# Designing a minibinder against a DUF3455 domain

A phenylalanine on one of the target's strands lay amid this binding site, offering a flat, nonpolar ring near a valine, a proline and two tyrosines. The target was a DUF3455 domain-containing protein from Burkholderiaceae, and the binder was a helical miniprotein of 66 residues.

Target sequence: MDAPSGTHEIKTLTATGVQVYACEYDAAHQLGWKFKSPLASLYDDRGQLTVHHFAGPTWRAGDGSAIKAKVAAQAPSPTPGAIPWLLLSVTAHSGTGLLSKVQYVRRIDTVGGTAPSTPCVKEHDKGESPYFARYVFLE

Starting binder: MSLDDFLDILEKLIPNPEPERMLEQVKEILKNSGADDVAKVILQEFIEAFKRARERSRKKSSEDDS

This is the structural model for those sequences.
């Protein structure tokens, strides 16, 4: 998944955390794991925690700057069993700092994060699925 | 985290080999980054996530035994 024309990279951060799922009925009255939210920590290349990533989806930097975004495009990960690579378009900014000029986010190099391998058998059970990714923040 | 700690965690997750495969996939990606400090942090956090998943599985078994 290529970056949009005319953009440039502000920062790339390395992420690990979980994709959170809940056991819910679908329209056919079958239980299944439904994706709910990320919960991840993003580190710079020196290993410093730099951005928190959580529901929204939201990214918040330690300097107080934050963004929300929506999926604009996706592609399958080349890594088997991994959540897709994404291009996200920023829909909201708050605060001033690292993330203030970000217009797009790419999620790449994904590992894991698909629905839990344990069966979804009890409505409202939560499942956390470990994942790795890199996030590229573009201006 | 030592290599022995890695191997102990992986062996206790058998017959589910997914954690080992995921760790190898992450290691391969991180080789291209070249940043040792990031790799160490990421691998530690992955191991912690799988430790928590194992603990939840053990707690479920205890509840069923009551």

Nothing was measured in a laboratory: every structure was computed, and every effect was judged from the predicted interface.

That phenylalanine was the target's Phe132. In the starting model, Val26, Ile29 and Leu30 of the binder's second helix rested against it, as did Ile42 of the third helix. Each step edited the binder, beginning from the running best.

## 1. Asp37→Arg + Val41→Lys

For binding to the target, Asp37→Arg + Val41→Lys was predicted to be highly beneficial, and the variant became the running best. Early in the third helix, Arg37 brought a like charge close to target Arg46, where Asp37 had rested, so charge pairing did not explain the gain. Lys41, like the valine before it, lay against target Tyr43. Binder Glu45 gained a hydrogen bond to that tyrosine, while binder Val38 traded target Thr14 for Arg46. Neither edit could be credited alone.

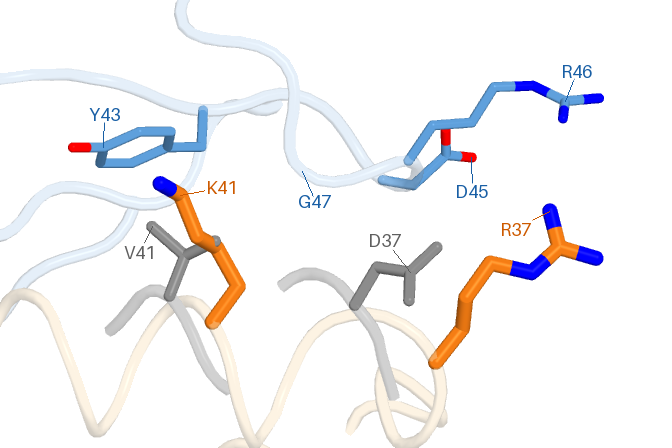
Val41→Lys and Asp37→Arg near target Tyr43, Asp45 and Arg46, with old side chains gray, new ones orange and target residues blue. These views use one predicted model apiece and draw its polar contacts as dashes; only those that persist from model to model count as bonds in the text.

## 2. Met22→Asn

Set against the running best, the Met22→Asn variant was far inferior in predicted binding, and it was dropped. In the second helix, Met22 had covered target Val111 and Gly112, whereas asparagine reached only Val111. Binder Val38 also lost target Asp45 and Arg46, and the new hydrogen bond to Tyr43 disappeared. A short, polar amide was probably a poor cover for this nonpolar spot.

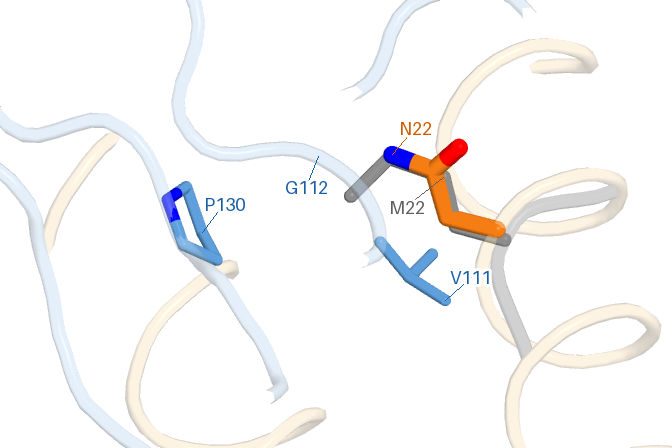
Met22→Asn beside target Val111, Gly112 and Pro130.

## 3. Ile42→Met + Lys60→His

The Ile42→Met + Lys60→His variant's modelled grip on the target was much looser than before, so neither edit was kept. Met42 retained isoleucine's contacts with target Thr14 and Tyr43 but lost Phe132. Farther along the third helix, His60 gave up lysine's salt bridge to target Asp125, and the pose shifted. Either loss could have been responsible.

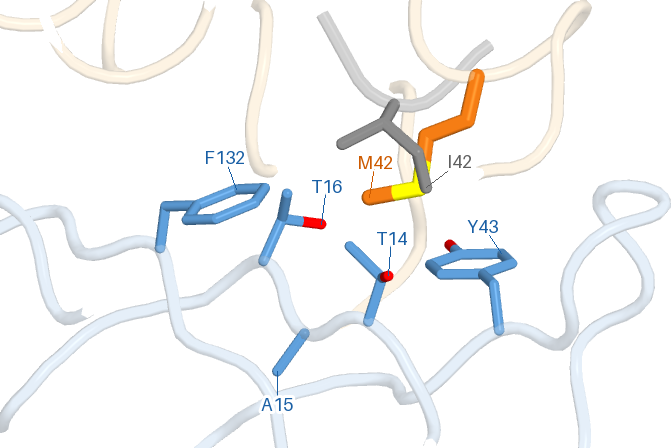
Ile42→Met among target Thr14, Tyr43 and Phe132.

## 4. Glu18→Arg + Ala53→Val

Glu18→Arg + Ala53→Val was computed to benefit binding, and both edits were carried forward. Position 18, in the loop before the second helix, made no steady target contact in either form. Nearby, however, binder Asn16 gained hydrogen bonds to target Thr114 and the Ala115 backbone, and binder Pro17 settled against target Gly81.

In the third helix, Val53 met target Glu128 and Pro130, as alanine had, perhaps filling the space better. The gain came although binder Ala49 lost Pro130 and binder Arg52 lost its salt bridge to Glu128. The two edits' shares were unresolved.

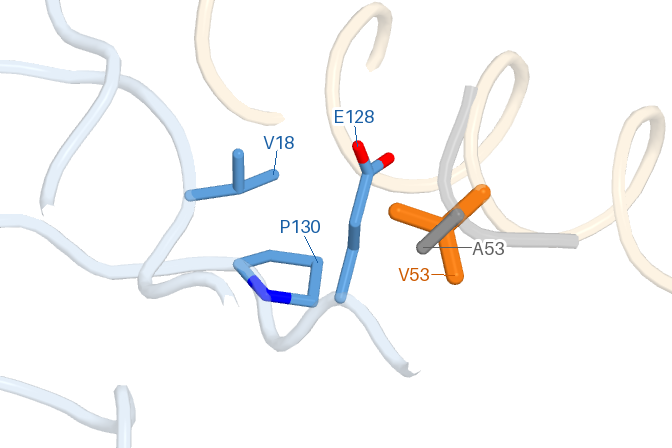
Ala53→Val near target Val18, Glu128 and Pro130.

## 5. Pro15→Ala + Val26→Asp

Compared with the running best, Pro15→Ala + Val26→Asp gave far inferior predicted binding and was discarded. Pro15 in the loop had only grazed target Gly81 and Thr114, while Val26 had nestled against target Val111 and Phe132. The binder took a different pose, with neither new residue in steady contact. The cost of burying a carboxylate against nonpolar groups was a likely cause, though losing proline's stiffness may have contributed.

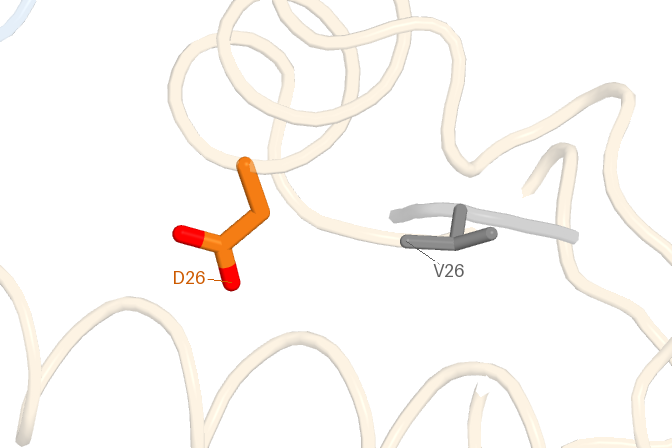
Val26→Asp, with the old binder laid onto the new pose and no target residue close enough to draw.

## 6. Leu30→Gln + Lys41→Met

With Leu30→Gln + Lys41→Met, the expected grip was far looser, and the running best stood. Leu30 had leaned on target Phe132 and Lys41 on target Tyr43. The variant could not be placed reliably, leaving no new contacts to interpret. A polar amide beside the phenylalanine ring was one plausible problem, and the loss of lysine's charge another.

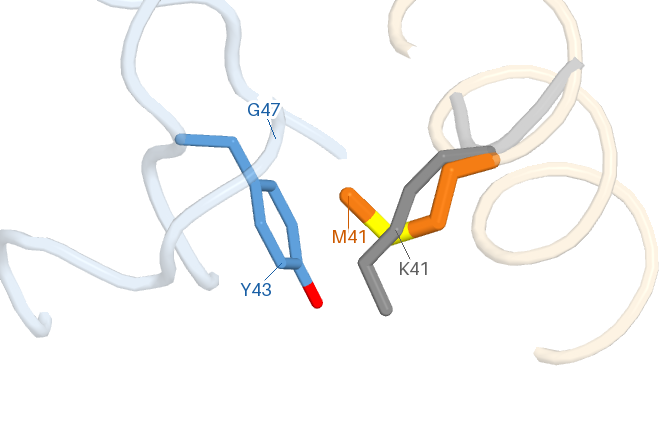
Lys41→Met near target Tyr43 and Gly47.

## 7. Pro19→Tyr

For predicted binding, Pro19→Tyr was inconsequential, and it was not retained. At the start of the second helix, tyrosine reached target Pro130, where proline had made no steady contact. Binder Met22 also gained Pro130, and binder Arg52 regained its salt bridge to target Glu128. However, the loop's Asn16 lost its hydrogen bonds to target Thr114 and Ala115. Gains and losses apparently cancelled.

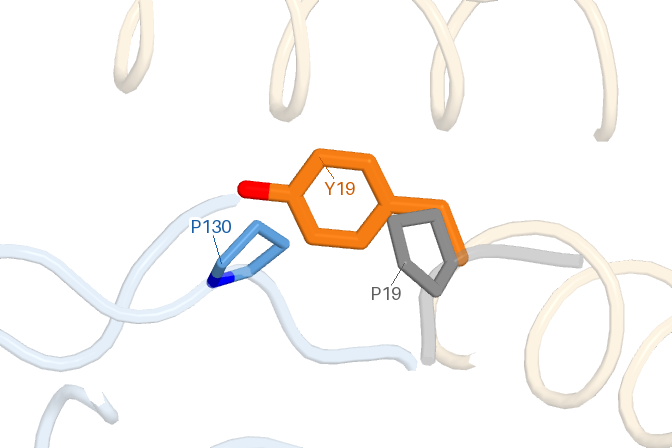
Pro19→Tyr beside target Pro130.

## 8. Arg37→Ala + Phe46→Ser

The Arg37→Ala + Phe46→Ser variant fell far below the running best in modelled binding and was set aside. No dependable pose emerged. Alanine removed the like charge near target Arg46, while serine removed a third-helix ring that had spanned target Pro130, Tyr131 and Phe132. Losing that broad nonpolar surface seemed the likelier cause, although the edits were not separated.

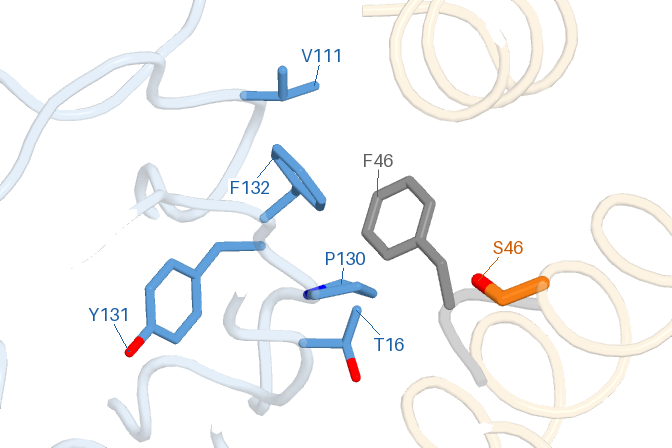
Phe46→Ser near target Pro130, Tyr131 and Phe132.

## 9. Ile29→His

The Ile29→His variant's predicted grip was much looser than before, and isoleucine stayed. Histidine touched the same target residues, Asp109 and Phe132, but binder Gln25 lost its hydrogen bond to the backbone of target Pro80. Binder Ala49 regained target Pro130 without rescuing the design. A flat, polar ring probably fitted less well here than a branched hydrocarbon, even with the same neighbours.

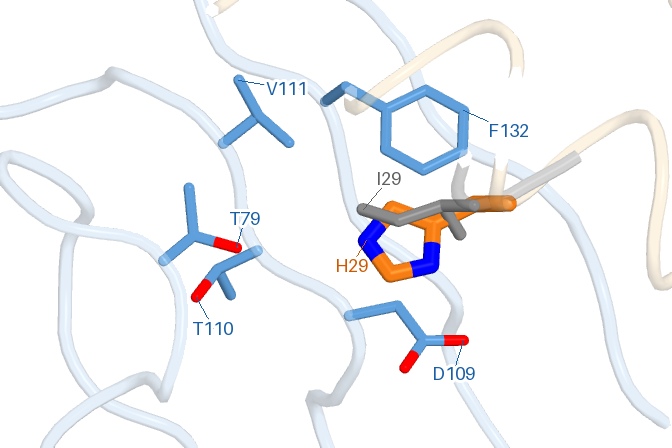
Ile29→His beside target Asp109, Val111 and Phe132.

## 10. Leu30→Met + Arg56→Asn

For binding to the target, Leu30→Met + Arg56→Asn was predicted to be very harmful, and both edits were rejected. Met30 preserved leucine's contact with target Phe132. Late in the third helix, Arg56 had lain along target Glu128 and formed a salt bridge with it, whereas the short, neutral asparagine merely brushed it. The missing charge pair was the more visible explanation, but a poorer fit of methionine remained possible.

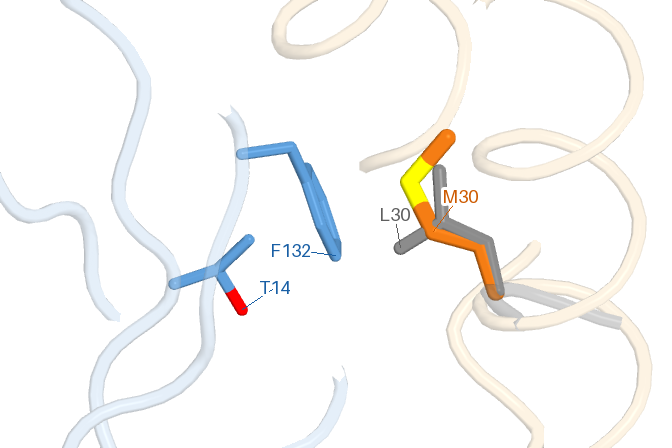
Leu30→Met near target Thr14 and Phe132.

## 11. Ser33→His + Val53→Lys

Measured in the model against the running best, Ser33→His + Val53→Lys bound far more weakly and went no further. At the end of the second helix, Ser33 had just reached target Arg134; histidine rested on it and hydrogen bonded to both it and target Asp109. Lys53, however, lost valine's contact with target Pro130 and only skimmed Glu128, forming no salt bridge. Binder Phe46 also lost target Phe132. The new polar bonds apparently could not make up for the lost packing.

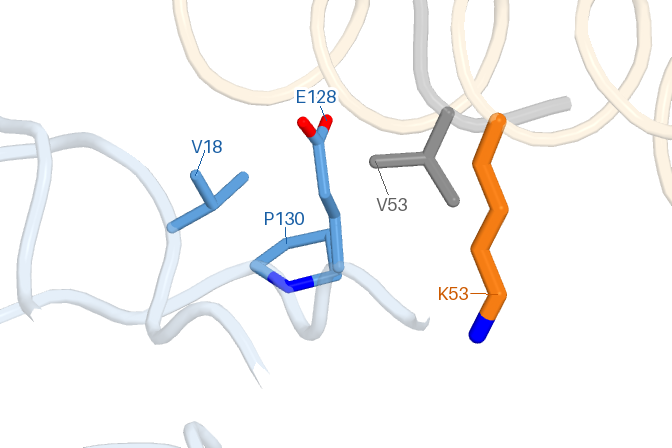
Val53→Lys near target Val18, Glu128 and Pro130.

## 12. Ala49→Ile

The Ala49→Ile variant's computed grip was tighter than before, making it the running best. Midway along the third helix, alanine had scarcely reached target Gly17 and Pro130, while isoleucine sat against both. Glycine has no side chain, so it probably left a hollow that a larger nonpolar group could fill. Binder Lys60 also gained a hydrogen bond to the backbone of target Lys126, while binder Glu45 lost contact with target Thr16.

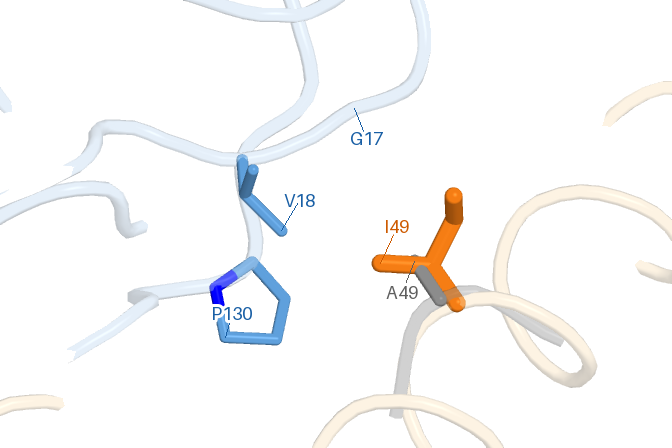
Ala49→Ile beside target Gly17, Val18 and Pro130.

## 13. Met22→Asn + Ser57→Glu

Met22→Asn + Ser57→Glu was expected to harm binding, and the pair was not kept. Asn22 still touched target Val111, as methionine had. In the third helix, Glu57 grazed target Thr118, where serine had made no steady contact. The pose shifted, and binder Asn16 lost its hydrogen bonds and packing with target Thr114. Given step 2, suspicion fell on Asn22.

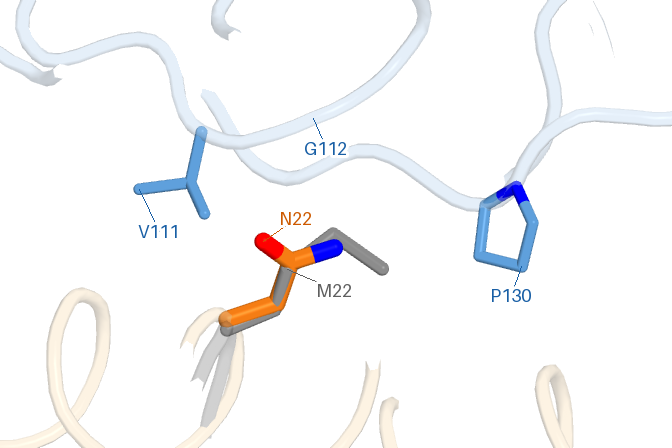
Met22→Asn near target Val111, Gly112 and Pro130.

## 14. Ser57→Glu

Set against the running best, the Ser57→Glu variant was indistinguishable in predicted binding, so serine remained. Glutamate made only glancing contact with target Thr118 and Glu128, which suggested a position at the rim of the interface. This result supported Asn22 as the source of the previous step's loss.

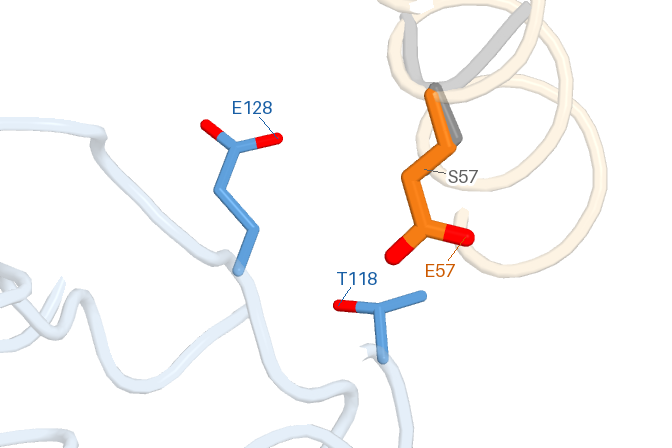
Ser57→Glu near target Thr118 and Glu128.

## 15. Glu11→Lys

The Glu11→Lys variant's modelled grip was about as tight as before, and the edit was left behind. Glu11, in the first helix, had only skimmed target Pro76, and lysine found no steady partner. Binder Asn16 stopped packing against target Thr114. Reversing the charge probably mattered little because this position contributed so little to the interface.

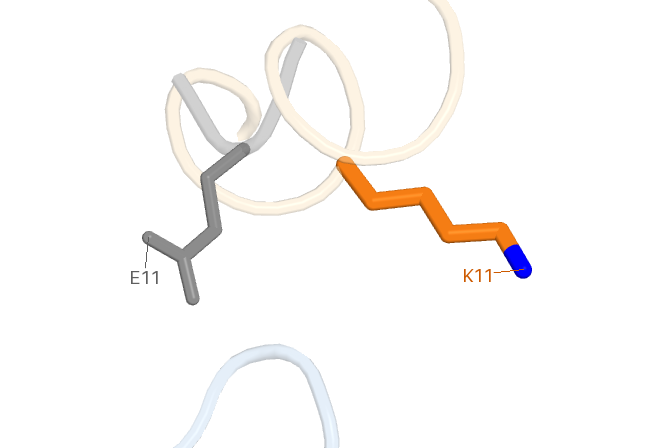
Glu11→Lys, with the old binder laid onto the new pose and no target residue near enough to show.

## 16. Phe46→Leu + Asp64→Tyr

For predicted binding, Phe46→Leu + Asp64→Tyr was severely harmful, and the running best was unchanged. Phe46 had covered target Thr16, Pro130, Tyr131 and Phe132; in a different pose, leucine kept only Phe132. Near the binder's end, Tyr64 lost aspartate's faint contact with target Lys122. Nonpolar character alone seemed insufficient at position 46, though the second edit left this uncertain.

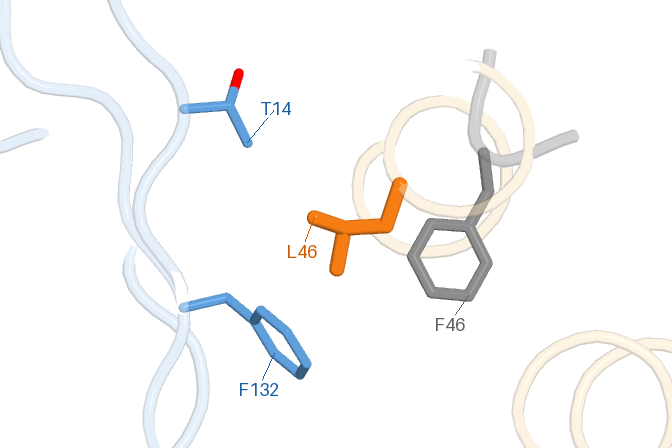
Phe46→Leu near target Thr14 and Phe132, with the old binder laid onto the new pose.

## 17. Pro19→Tyr + Val26→Ala

The Pro19→Tyr + Val26→Ala variant roughly matched the running best in computed binding and was not adopted. Tyr19 again reached target Pro130, and binder Asn16 again lost target Thr114. Ala26 kept target Phe132 but gave up valine's contact with Val111. A smaller nonpolar residue was thus tolerated, at least alongside Tyr19, suggesting that aspartate's charge had mattered more than its size in step 5.

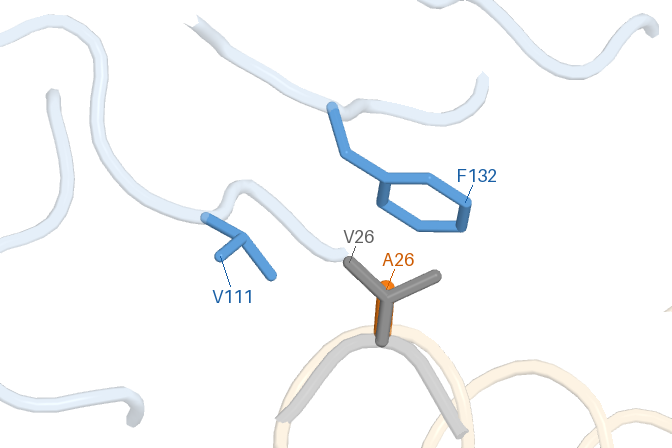
Val26→Ala beside target Val111 and Phe132.

## 18. Phe46→His + Lys60→Glu

The Phe46→His + Lys60→Glu variant's predicted grip was far looser than before, and it was discarded. In a different pose, His46 left target Thr16, Pro130 and Tyr131, lying instead against Phe132, Ala133 and Arg134 and hydrogen bonding to the Asp109 backbone. Glu60 lost lysine's hydrogen bond to the backbone of target Lys126. The smaller, polar ring may have failed to hold the original seat, but the charge reversal near target Asp125 could also have contributed.

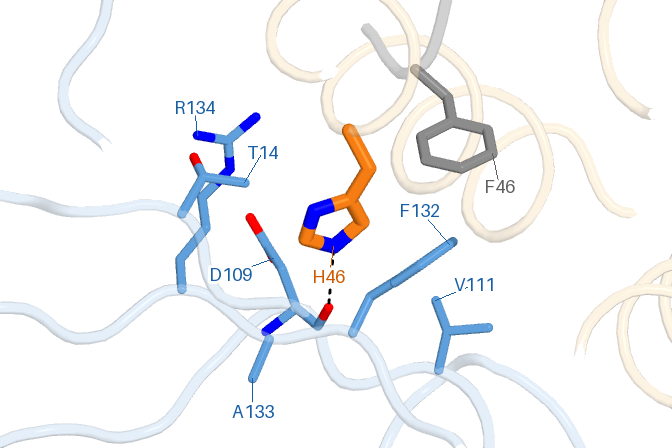
Phe46→His near target Asp109, Phe132, Ala133 and Arg134, with the old binder laid onto the new pose.

## What the predictions favored

The overall best design came from step 12 and carried Glu18→Arg + Asp37→Arg + Val41→Lys + Ala49→Ile + Ala53→Val. Its interface was modelled with confidence, and its predicted binding was far better than that of the starting design.

Final binder: MSLDDFLDILEKLIPNPRPERMLEQVKEILKNSGADRVAKKILQEFIEIFKRVRERSRKKSSEDDS

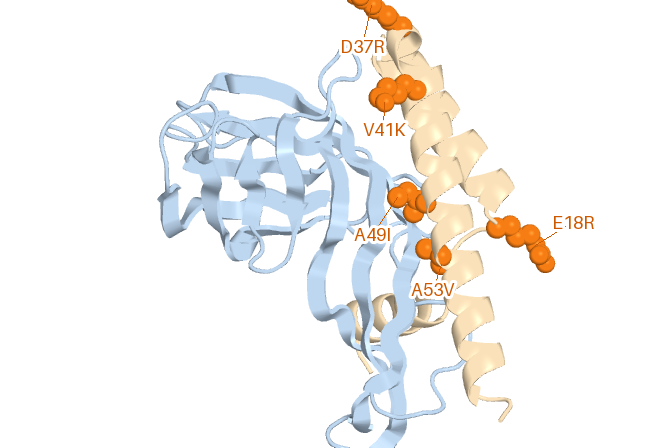
The final complex, with the target pale blue, the binder pale orange and side chains that differ from the start as orange spheres.

The predictions favored a continuous nonpolar cover over target Val111, Pro130 and Phe132. The binder's second helix supplied Met22, Val26, Ile29 and Leu30, and its third supplied Ile42, Phe46, Ile49, Phe50 and Val53. Single edits supported methionine over asparagine at 22, isoleucine over histidine at 29, and isoleucine over alanine at 49. Position 46 appeared to need a large, nonpolar aromatic ring, although it was only ever edited in pairs.

Around this core, the favored design placed binder Lys41 and Glu45 at target Tyr43, and Arg56 in a salt bridge with target Glu128. Binder Asn16, Gln25 and Lys60 added hydrogen bonds to the target's backbone. Arg18 and Arg37 arrived with improvements, but their own roles remained unexplained, while binder positions 11, 19 and 57 tolerated the changes tried.

The predictions argued against putting polar or charged side chains into the nonpolar core, shrinking Phe46, or giving up the long, positive side chains at 56 and 60, though that last evidence also came from paired edits. Above all, they favored close nonpolar packing along the target's strand from Pro130 to Phe132.